# An antibody Fv against an EfeO-type cupredoxin-like protein

An arginine marks this site, set in a target loop between a leucine and an asparagine. The target is an EfeO-type cupredoxin-like domain-containing protein from an Actinomycetes bacterium, and the binder is an antibody Fv. All structures here are modelled, and every change in binding is a prediction rather than a measurement.

Target sequence: MNQPALTRSPGRASALRRSRLGLGVLAVLLSATFAACGESPDTPSAQYPTTSSTQPAPIAATVLITDGQFDPRSIEIAVGGSVTWKNEDVNPHLIVSATPNVIQSPLIGKAGTYTRTFSSPGEYPYYCTLRNTLKGTVTVR

Starting Fv: VH: QVQLVQSGAEVKKPGASVKVSCKASGYNFNYHLMHWVRQAPGQGLEWMGRILPVGNIIKYAPRLQDRVTMTRDTSTSTVYMELSSLRSEDTAVYYCASDGPYIFYWGQGTTVTVSS VL: DVVMTQSPLSLPVTLGQPASISCKSSQSLDDDFDPDGLNWFQQRPGQSPRRLIYQISERSPGVPDRFSGSGSGTDFTLKISRVEAEDVGVYYCLQEGDDRSLFGQGTRLEIK

Predicted structure:
């Protein structure tokens, strides 16, 4: 039973630079509609194409801790690859994996980082012990 | 198995202090929040504060912050709550509770009686 | 200041009938509180509390599926689809936040 947080204020003031006339905005390409490309978004049964990216998993990736969330929330990394968490919140964070016990950071203070190398394939859910609704997942393949 | 074992009951006079301990076992004590919650007789639960043992990160309830002190001893996996300048309305059962890896665990409670 | 208010404070229920308990914040829960950090606890007579629901709607392990939680924003509800004798006790909401957490004042559920 998921309830979207409709009462959150979306207050996005990040667009302070108005009057930017299009430039470099490119690729509004609808290759991404080619992400809709073929797969019409028929939500009920074929709600999401089961075809995932065939790109190789990266050997290094970064997760930002910002605005009280992990960004991206889910990430893939190659076996032997590394993930770096960077805290852009003012509050400290401490991350632990639920199972297996692979991720156990020190406190990650403001502007701090934590890096973990993953040697075994698998799915590693994790969360912040200071705010346990703050969750993410590393998939190692 | 997770256990939170608290120190025994205390009887105190107004103006004194009390220090309650909570010893944790069965999980990684350092990396999970420990809360203190009290319940006066016939009353509801009142959140008093929390501590993350690693890094000693502490938050107190604003109503109590001038009188409550939380500490921990990582070598014995124990947290302490000290409440000073006791009043009769501080008579309550005091609980520690851990936001552990799978279940929210509670200690057995410590009765503190403040009477003249 | 923010308070969490439960209603009703006393809830007599006939065995087998549904029960519903409300928990509301006195004002908007802004960035000081976790919008998904609403929990429900049950305290049976003479026992320490136990958590029934976390993250608004997730049942803790071992909690029967007759318990459900819902809500968003400032308004949250715990429902018991069919009250059983073992459900007698006091129910508390808890709103977690970055600097503090707030309990509701409790709802006493009794079999009438």
């Amino acid at each position: 039973m998921n309830q979207p947080a409709l009462t959150r204020s979306p207050g996005r003031a990040s667009a302070l630079r108005r009057s930017r006339l299009g430039l470099g905005v490119l690729a509004v390409l609808l290759s991404a509609t080619f992400a809709a490309c073929g797969e019409s978004p028929d939500t009920p049964s074929a709600q999401y194409p089961t075809t995932s990216s065939t790109q190789p998993a990266p050997i290094a990736a970064t997760v930002l801790i910002t605005d009280g969330q992990f960004d991206p929330r889910s990430i893939e990394i190659a076996v032997g690859g590394s993930v770096t968490w960077k805290n852009e919140d003012v509050n400290p964070h401490l991350i632990v994996s639920a199972t297996p016990n692979v991720i156990q950071s020190p406190l990650i203070g403001k502007a701090g980082t934590y890096t973990r190398t993953f040697s075994s394939p698998g799915e590693y859910p994790y969360y912040c012990t200071l705010r346990n609704t703050l969750k993410g997942t590393v998939t190692v393949r | 198995q997770v256990q939170l074992v608290q120190s025994g009951a205390e009887v105190k006079k107004p103006g004194a202090s009390v220090k309650v301990s909570c010893k944790a076992s069965g999980y990684n004590f350092n990396y999970h929040l420990m809360h203190w919650v009290r319940q006066a007789p016939g009353q509801g639960l009142e959140w008093m504060g929390r501590i993350l043992p690693v890094g000693n990160i502490i938050k107190y309830a604003p109503r109590l912050q001038d009188r409550v002190t939380m500490t921990r001893d990582t070598s014995t996996s124990t947290v302490y709550m000290e409440l000073s300048s006791l009043r009769s309305e501080d008579t309550a059962v005091y609980y520690c509770a851990s936001d552990g890896p799978y279940i929210f665990y509670w200690g057995q409670g410590t009765t503190v009686t403040v009477s003249s | 200041d923010v308070v969490m208010t439960q209603s009703p404070l006393s809830l007599p229920v006939t065995l087998g009938q549904p029960a519903s308990i409300s928990c509301k914040s006195s004002q908007s829960l802004d960035d000081d509180f976790d919008p998904d950090g609403l929990n429900w606890f049950q305290q049976r007579p003479g026992q320490s509390p136990r958590r029934l629901i976390y993250q608004i709607s997730e049942r803790s392990p071992g909690v029967p599926d007759r318990f459900s939680g819902s809500g968003s924003g400032t308004d949250f509800t715990l429902k018991i689809s069919r009250v059983e004798a073992e459900d007698v006790g006091v129910y508390y909401c808890l709103q977690e936040g970055d600097d503090r957490s707030l309990f509701g004042q409790g709802t006493r559920l009794e079999i009438k």

Numbering runs sequentially along each chain and follows no antibody scheme. Binder residues carry VH or VL, and unprefixed residues belong to the target.

In the starting model, VL Asp34 forms a salt bridge with that arginine, Arg131, and a hydrogen bond with Thr133. VL Asp36 and VL Gln55 also lie against Thr133, and VL Gln55 bonds to Lys135. VH Leu33 and VH Leu52 cover Leu130, while VH Asp99 hydrogen-bonds to Asn132. Each mutant is compared with the reference, the best design up to that point.

Mutant 1. VL Ser57Ile is computed to be neutral, so the starting design remains the reference. Neither side chain at this CDR-L2 position keeps steady contact with the target. The pose shifts and VH Pro101 comes against Tyr127, without a net benefit.

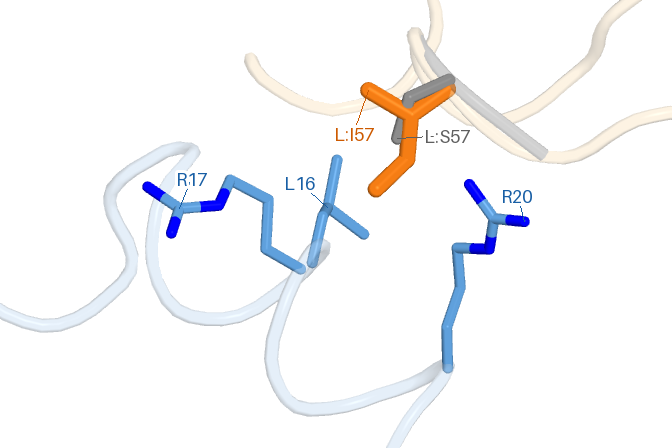
VL Ser57Ile near Leu16, Arg17 and Arg20, with the old side chain in gray, the new one in orange and target residues in blue. Dashes in these pictures mark polar contacts in a single prediction; the text goes by what most predictions agree on, which may be fewer bonds.

Mutant 2. VL Asp36Val, in CDR-L1, is computed to be strongly unfavorable. The aspartate rests against Thr133, whereas valine only grazes it, and in the shifted pose VL Asp34 loses both its packing and its hydrogen bond there. A new salt bridge from VL Asp98 to Arg131 apparently cannot compensate.

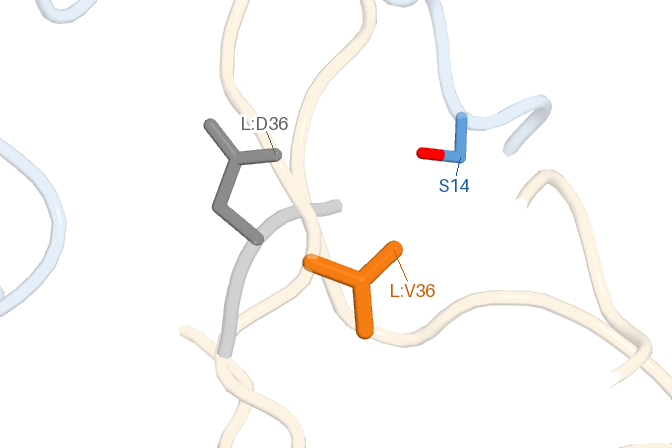
VL Asp36Val, with the old binder overlaid on the new pose and Ser14 drawn.

Mutant 3. For VL Asp36Pro, the computed effect is also strongly unfavorable. No reliable pose emerges, so the fate of the Thr133 contact is unknown. Proline removes the charge and restricts the backbone, and either change could disturb CDR-L1.

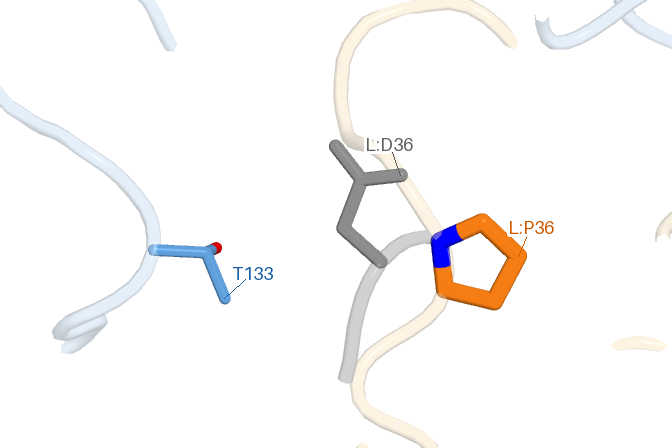
VL Asp36Pro overlaid on the earlier pose, beside Thr133.

Mutant 4. VH Leu52Tyr comes out as highly unfavorable in the computation. The CDR-H2 leucine makes a nonpolar contact with Leu130, and with tyrosine the Fv cannot be placed with confidence. The larger, rigid ring may not fit the available space.

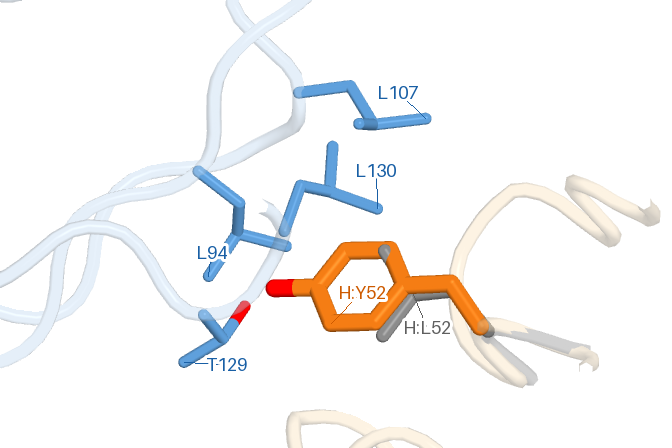
VH Leu52Tyr overlaid on the earlier pose, with Leu94, Leu107, Thr129 and Leu130.

Mutant 5. VL Gly37Arg is predicted to be very unfavorable. This CDR-L1 glycine just brushes Thr133, and the mutant has no dependable pose. Arginine plausibly crowds the loop while bringing positive charge close to Arg131.

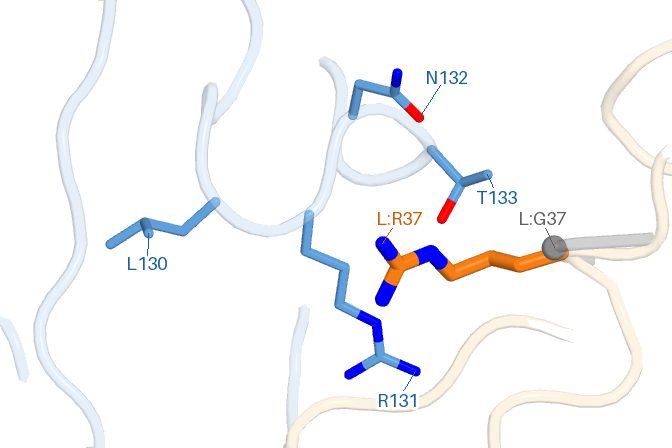
VL Gly37Arg overlaid on the earlier pose, beside Leu130, Arg131, Asn132 and Thr133.

Mutant 6. The replacement VL Asp34Ala is computed to be unfavorable. Alanine can form neither the salt bridge to Arg131 nor the hydrogen bond to Thr133, which probably explains the loss, and it hardly reaches the arginine. As the pose moves, VH Tyr31 meets Val96 and takes over from VH Asn28 in bonding to Gln104.

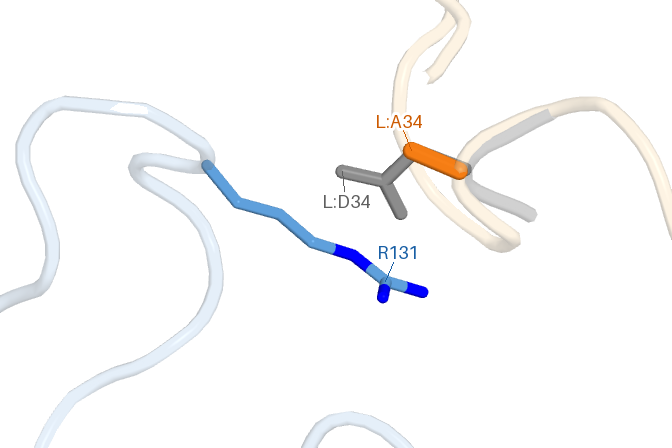
VL Asp34Ala near Arg131, with the old binder overlaid on the new pose.

Mutant 7. With VL Pro35Asp, the predicted change is strongly unfavorable. Both residues make only glancing contact with Arg131, so the added acid gains no salt bridge. VL Asp34 stops packing against Thr133, while VH His32 gains a hydrogen bond to Tyr127 and VH Leu33 meets Thr129. The proline may serve to hold CDR-L1 in shape.

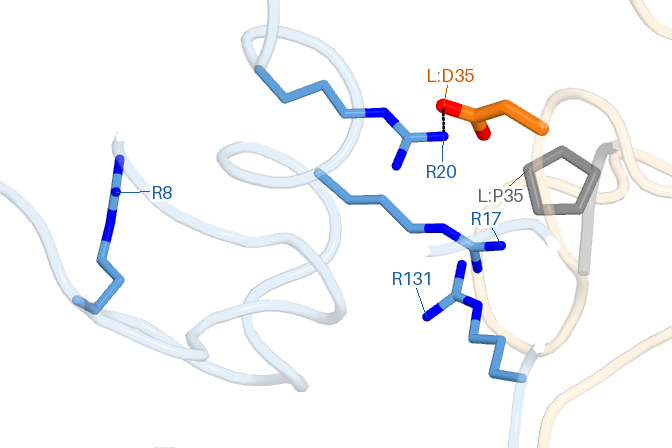
VL Pro35Asp with Arg8, Arg17, Arg20 and Arg131.

Mutant 8. VH Leu33Asp, in CDR-H1, is computed to be very unfavorable. The leucine lies against Leu130, and aspartate leaves the pose uncertain. A likely reason is that a carboxylate gives up water here and finds no polar partner in a leucine side chain.

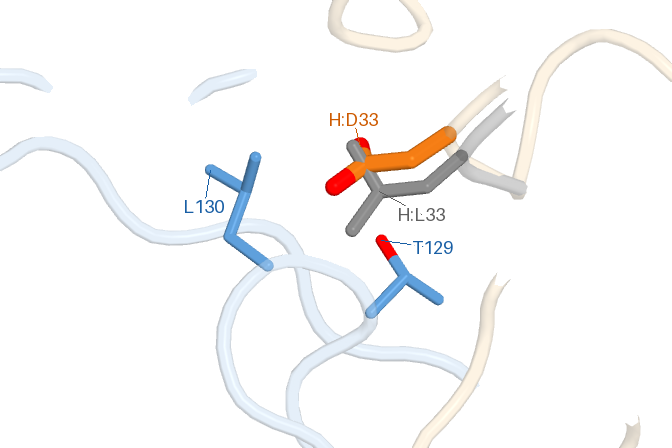
VH Leu33Asp overlaid on the earlier pose, beside Thr129 and Leu130.

Mutant 9. The computation finds VH Leu33Glu strongly unfavorable too, again without a trustworthy pose. Extra length does not rescue the acid, which suggests that Leu130 needs a nonpolar neighbor.

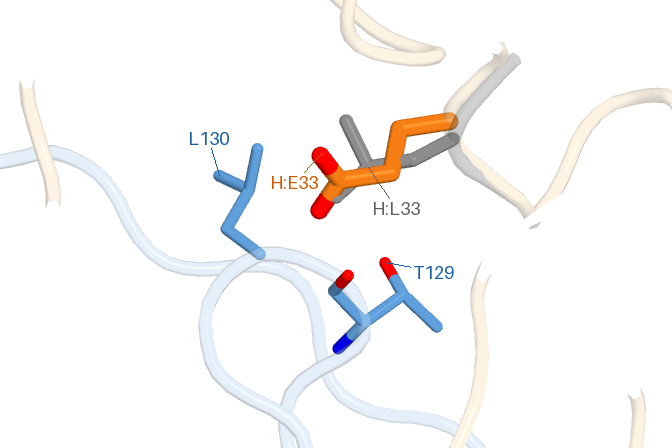
VH Leu33Glu overlaid on the earlier pose, beside Thr129 and Leu130.

Mutant 10. VL Asp36Thr is computed to be unfavorable. Threonine keeps the packing against Thr133 and adds a hydrogen bond to it. In the shifted pose, VH His32 and VH Pro101 meet Tyr127, and VL Asp98 pairs with Arg131. These gains do not explain the outcome. Valine, proline and threonine all lack the aspartate's charge, which may matter so near Arg131.

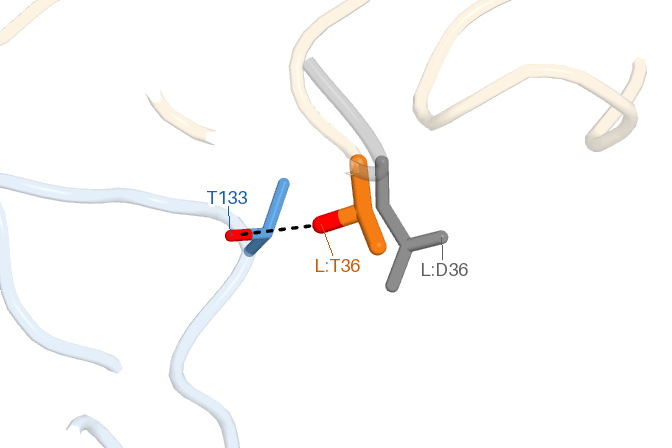
VL Asp36Thr beside Thr133.

Mutant 11. VH Tyr31Asn is computed to be favorable and becomes the reference. Asparagine at this CDR-H1 position keeps the contact with Leu94 and the backbone hydrogen bond to Thr129, but gives up the tyrosine's packing on Gln104. The contacts offer no clear cause for the gain, though a smaller residue may let the Fv settle better as the pose shifts.

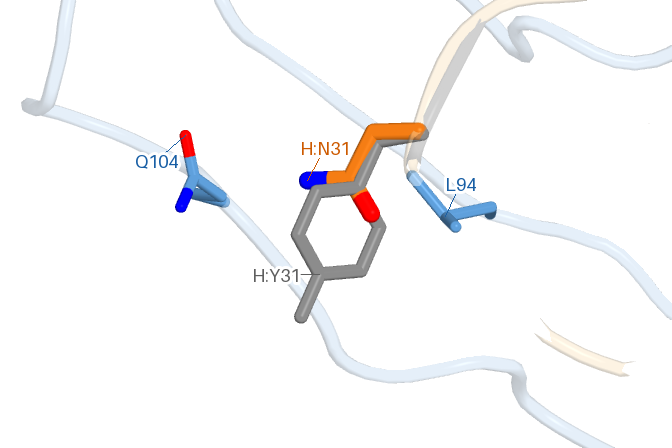
VH Tyr31Asn near Leu94 and Gln104, with the old binder overlaid on the new pose.

Mutant 12. For VH Pro101Ala, the prediction is strongly unfavorable. In the new reference, this CDR-H3 proline lies against Tyr127, a strand residue. Alanine offers a backbone hydrogen bond instead, and VH Tyr102 moves against the ring. The smaller side chain probably covers too little of this surface.

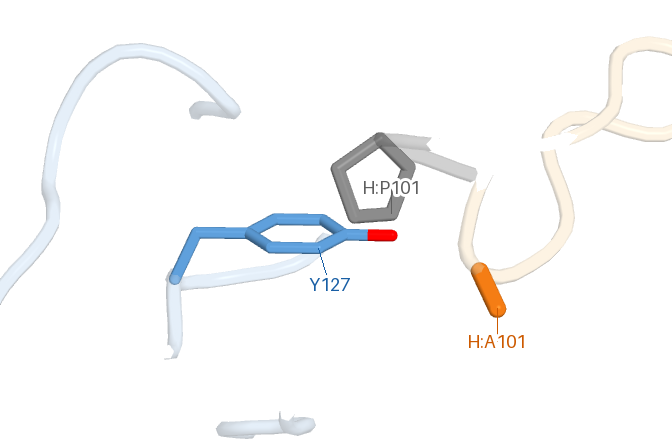
VH Pro101Ala near Tyr127, with the old binder overlaid on the new pose.

Mutant 13. VL Arg100Tyr makes no appreciable computed difference and is not kept. The pose shifts, but neither residue at this CDR-L3 position engages the target consistently.

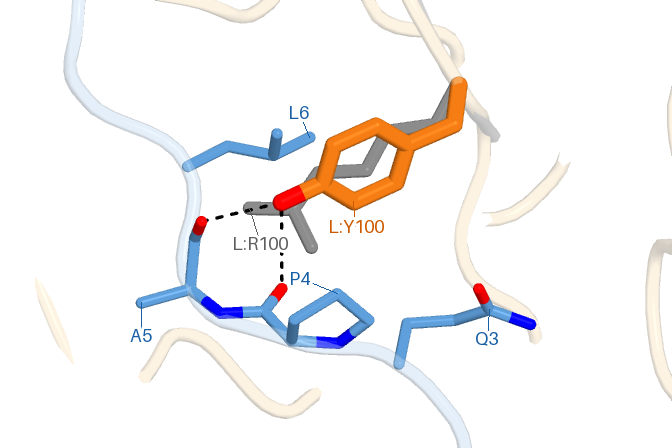
VL Arg100Tyr near Gln3, Pro4, Ala5 and Leu6, with the old binder overlaid on the new pose.

Mutant 14. VH Pro101Met is computed to be favorable, and it joins VH Tyr31Asn in the reference. Methionine keeps the contact with Tyr127 and, in an adjusted pose, extends to Asn132 and Lys135. Taken with the alanine mutant, this suggests that the position rewards nonpolar reach and does not depend on proline's rigidity.

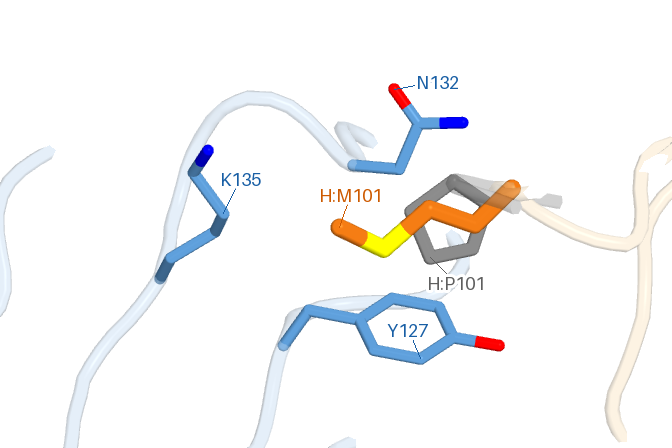
VH Pro101Met with Tyr127, Asn132 and Lys135.

Mutant 15. The computed effect of VH Gly100Leu is favorable, and the reference takes up this replacement as well. The CDR-H3 glycine scarcely contacts Tyr127, whereas the leucine forms a backbone hydrogen bond with it as the pose shifts. The benefit may come from steadying the loop, since leucine allows fewer backbone conformations than glycine.

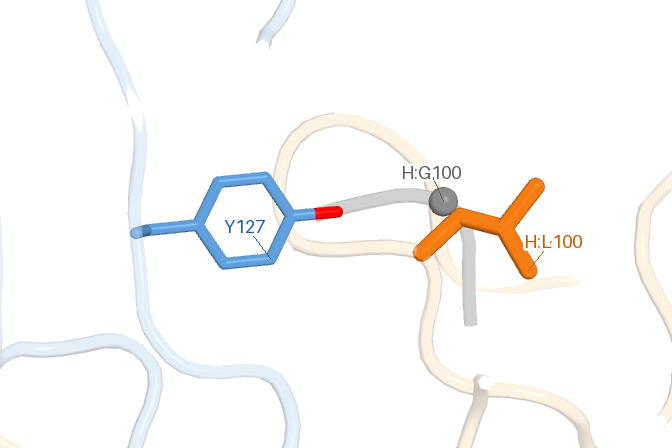
VH Gly100Leu beside Tyr127.

Mutant 16. VL Arg100Tyr, now made in the updated reference, is again computed to be neutral and is left out. The pose moves, but tyrosine, like arginine, finds no lasting partner on the target.

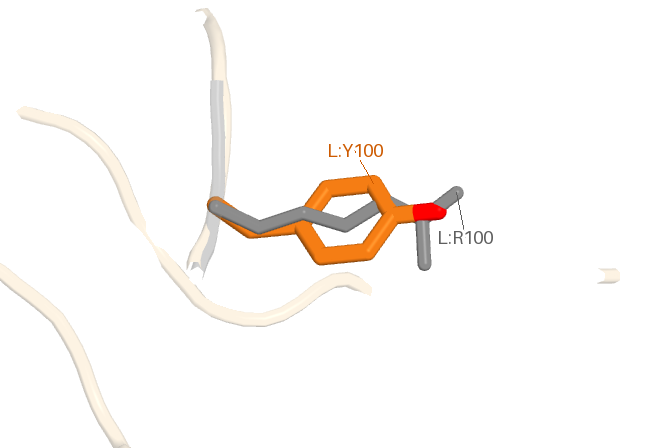
VL Arg100Tyr with the old binder overlaid on the new pose and no target residue close enough to draw.

Mutant 17. VH Asp99Tyr is predicted to be highly unfavorable. The CDR-H3 aspartate hydrogen-bonds to Asn132, while tyrosine only leans against it. VH Met101 loses its contact with Asn132, though it gains a backbone hydrogen bond to Tyr127, and VL Gln55 loses a bond to the Asn132 backbone. The bulky ring appears to disrupt the arrangement around this asparagine.

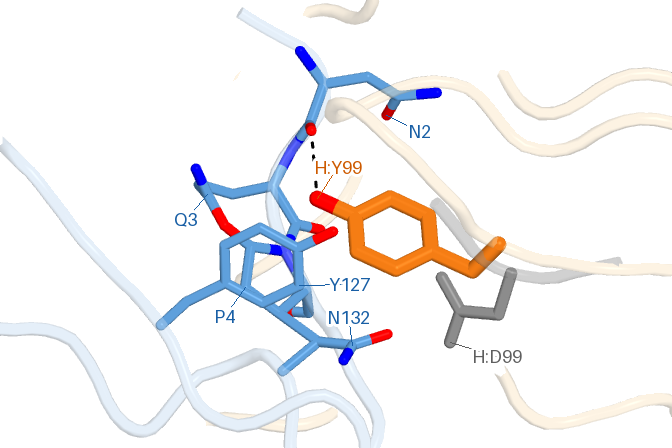
VH Asp99Tyr with Asn2, Gln3, Pro4, Tyr127 and Asn132, the old binder overlaid on the new pose.

The best design is mutant 15, which carries VH Tyr31Asn, VH Gly100Leu and VH Pro101Met. It is computed to be far more favorable than the starting Fv, and its interface is modelled with confidence.

Final Fv: VH: QVQLVQSGAEVKKPGASVKVSCKASGYNFNNHLMHWVRQAPGQGLEWMGRILPVGNIIKYAPRLQDRVTMTRDTSTSTVYMELSSLRSEDTAVYYCASDLMYIFYWGQGTTVTVSS VL: DVVMTQSPLSLPVTLGQPASISCKSSQSLDDDFDPDGLNWFQQRPGQSPRRLIYQISERSPGVPDRFSGSGSGTDFTLKISRVEAEDVGVYYCLQEGDDRSLFGQGTRLEIK

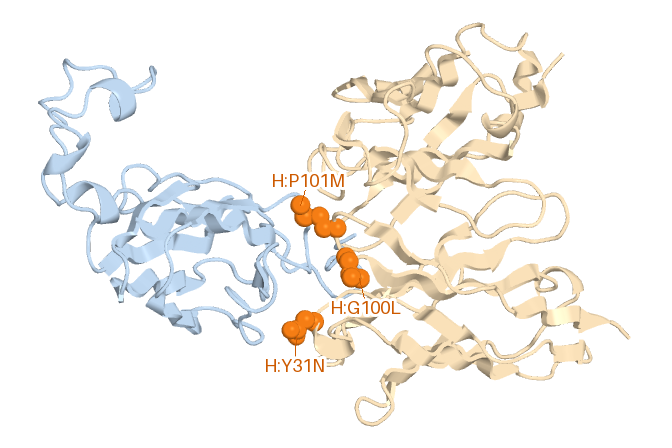
The final complex, with the target in pale blue, the binder in pale orange and the side chains that differ from the start as orange spheres.

## What the predictions favor

The interface centers on the target's stretch from Tyr127 to Lys135. Over Leu130, the predictions favor leucine at VH 33 and VH 52. Around Arg131 and Thr133, they favor the original CDR-L1, with aspartates at VL 34 and VL 36, proline at VL 35 and glycine at VL 37. Asn132 is best served by the compact hydrogen-bond acceptor VH Asp99, with VL Gln55, never varied, bonding to its backbone and to Lys135.

At Tyr127, the predictions favor leucine over glycine at VH 100 and a long nonpolar side chain at VH 101, where the final methionine spans Tyr127 and Asn132. Beside Leu94, asparagine is preferred to tyrosine at VH 31.

The changes to avoid are acids at VH 33, tyrosine at VH 52 or VH 99, alanine at VH 101, and removing or adding charge at the CDR-L1 positions tested. The replacements at VL 57 and VL 100, which lack steady target contact, bring no predicted gain.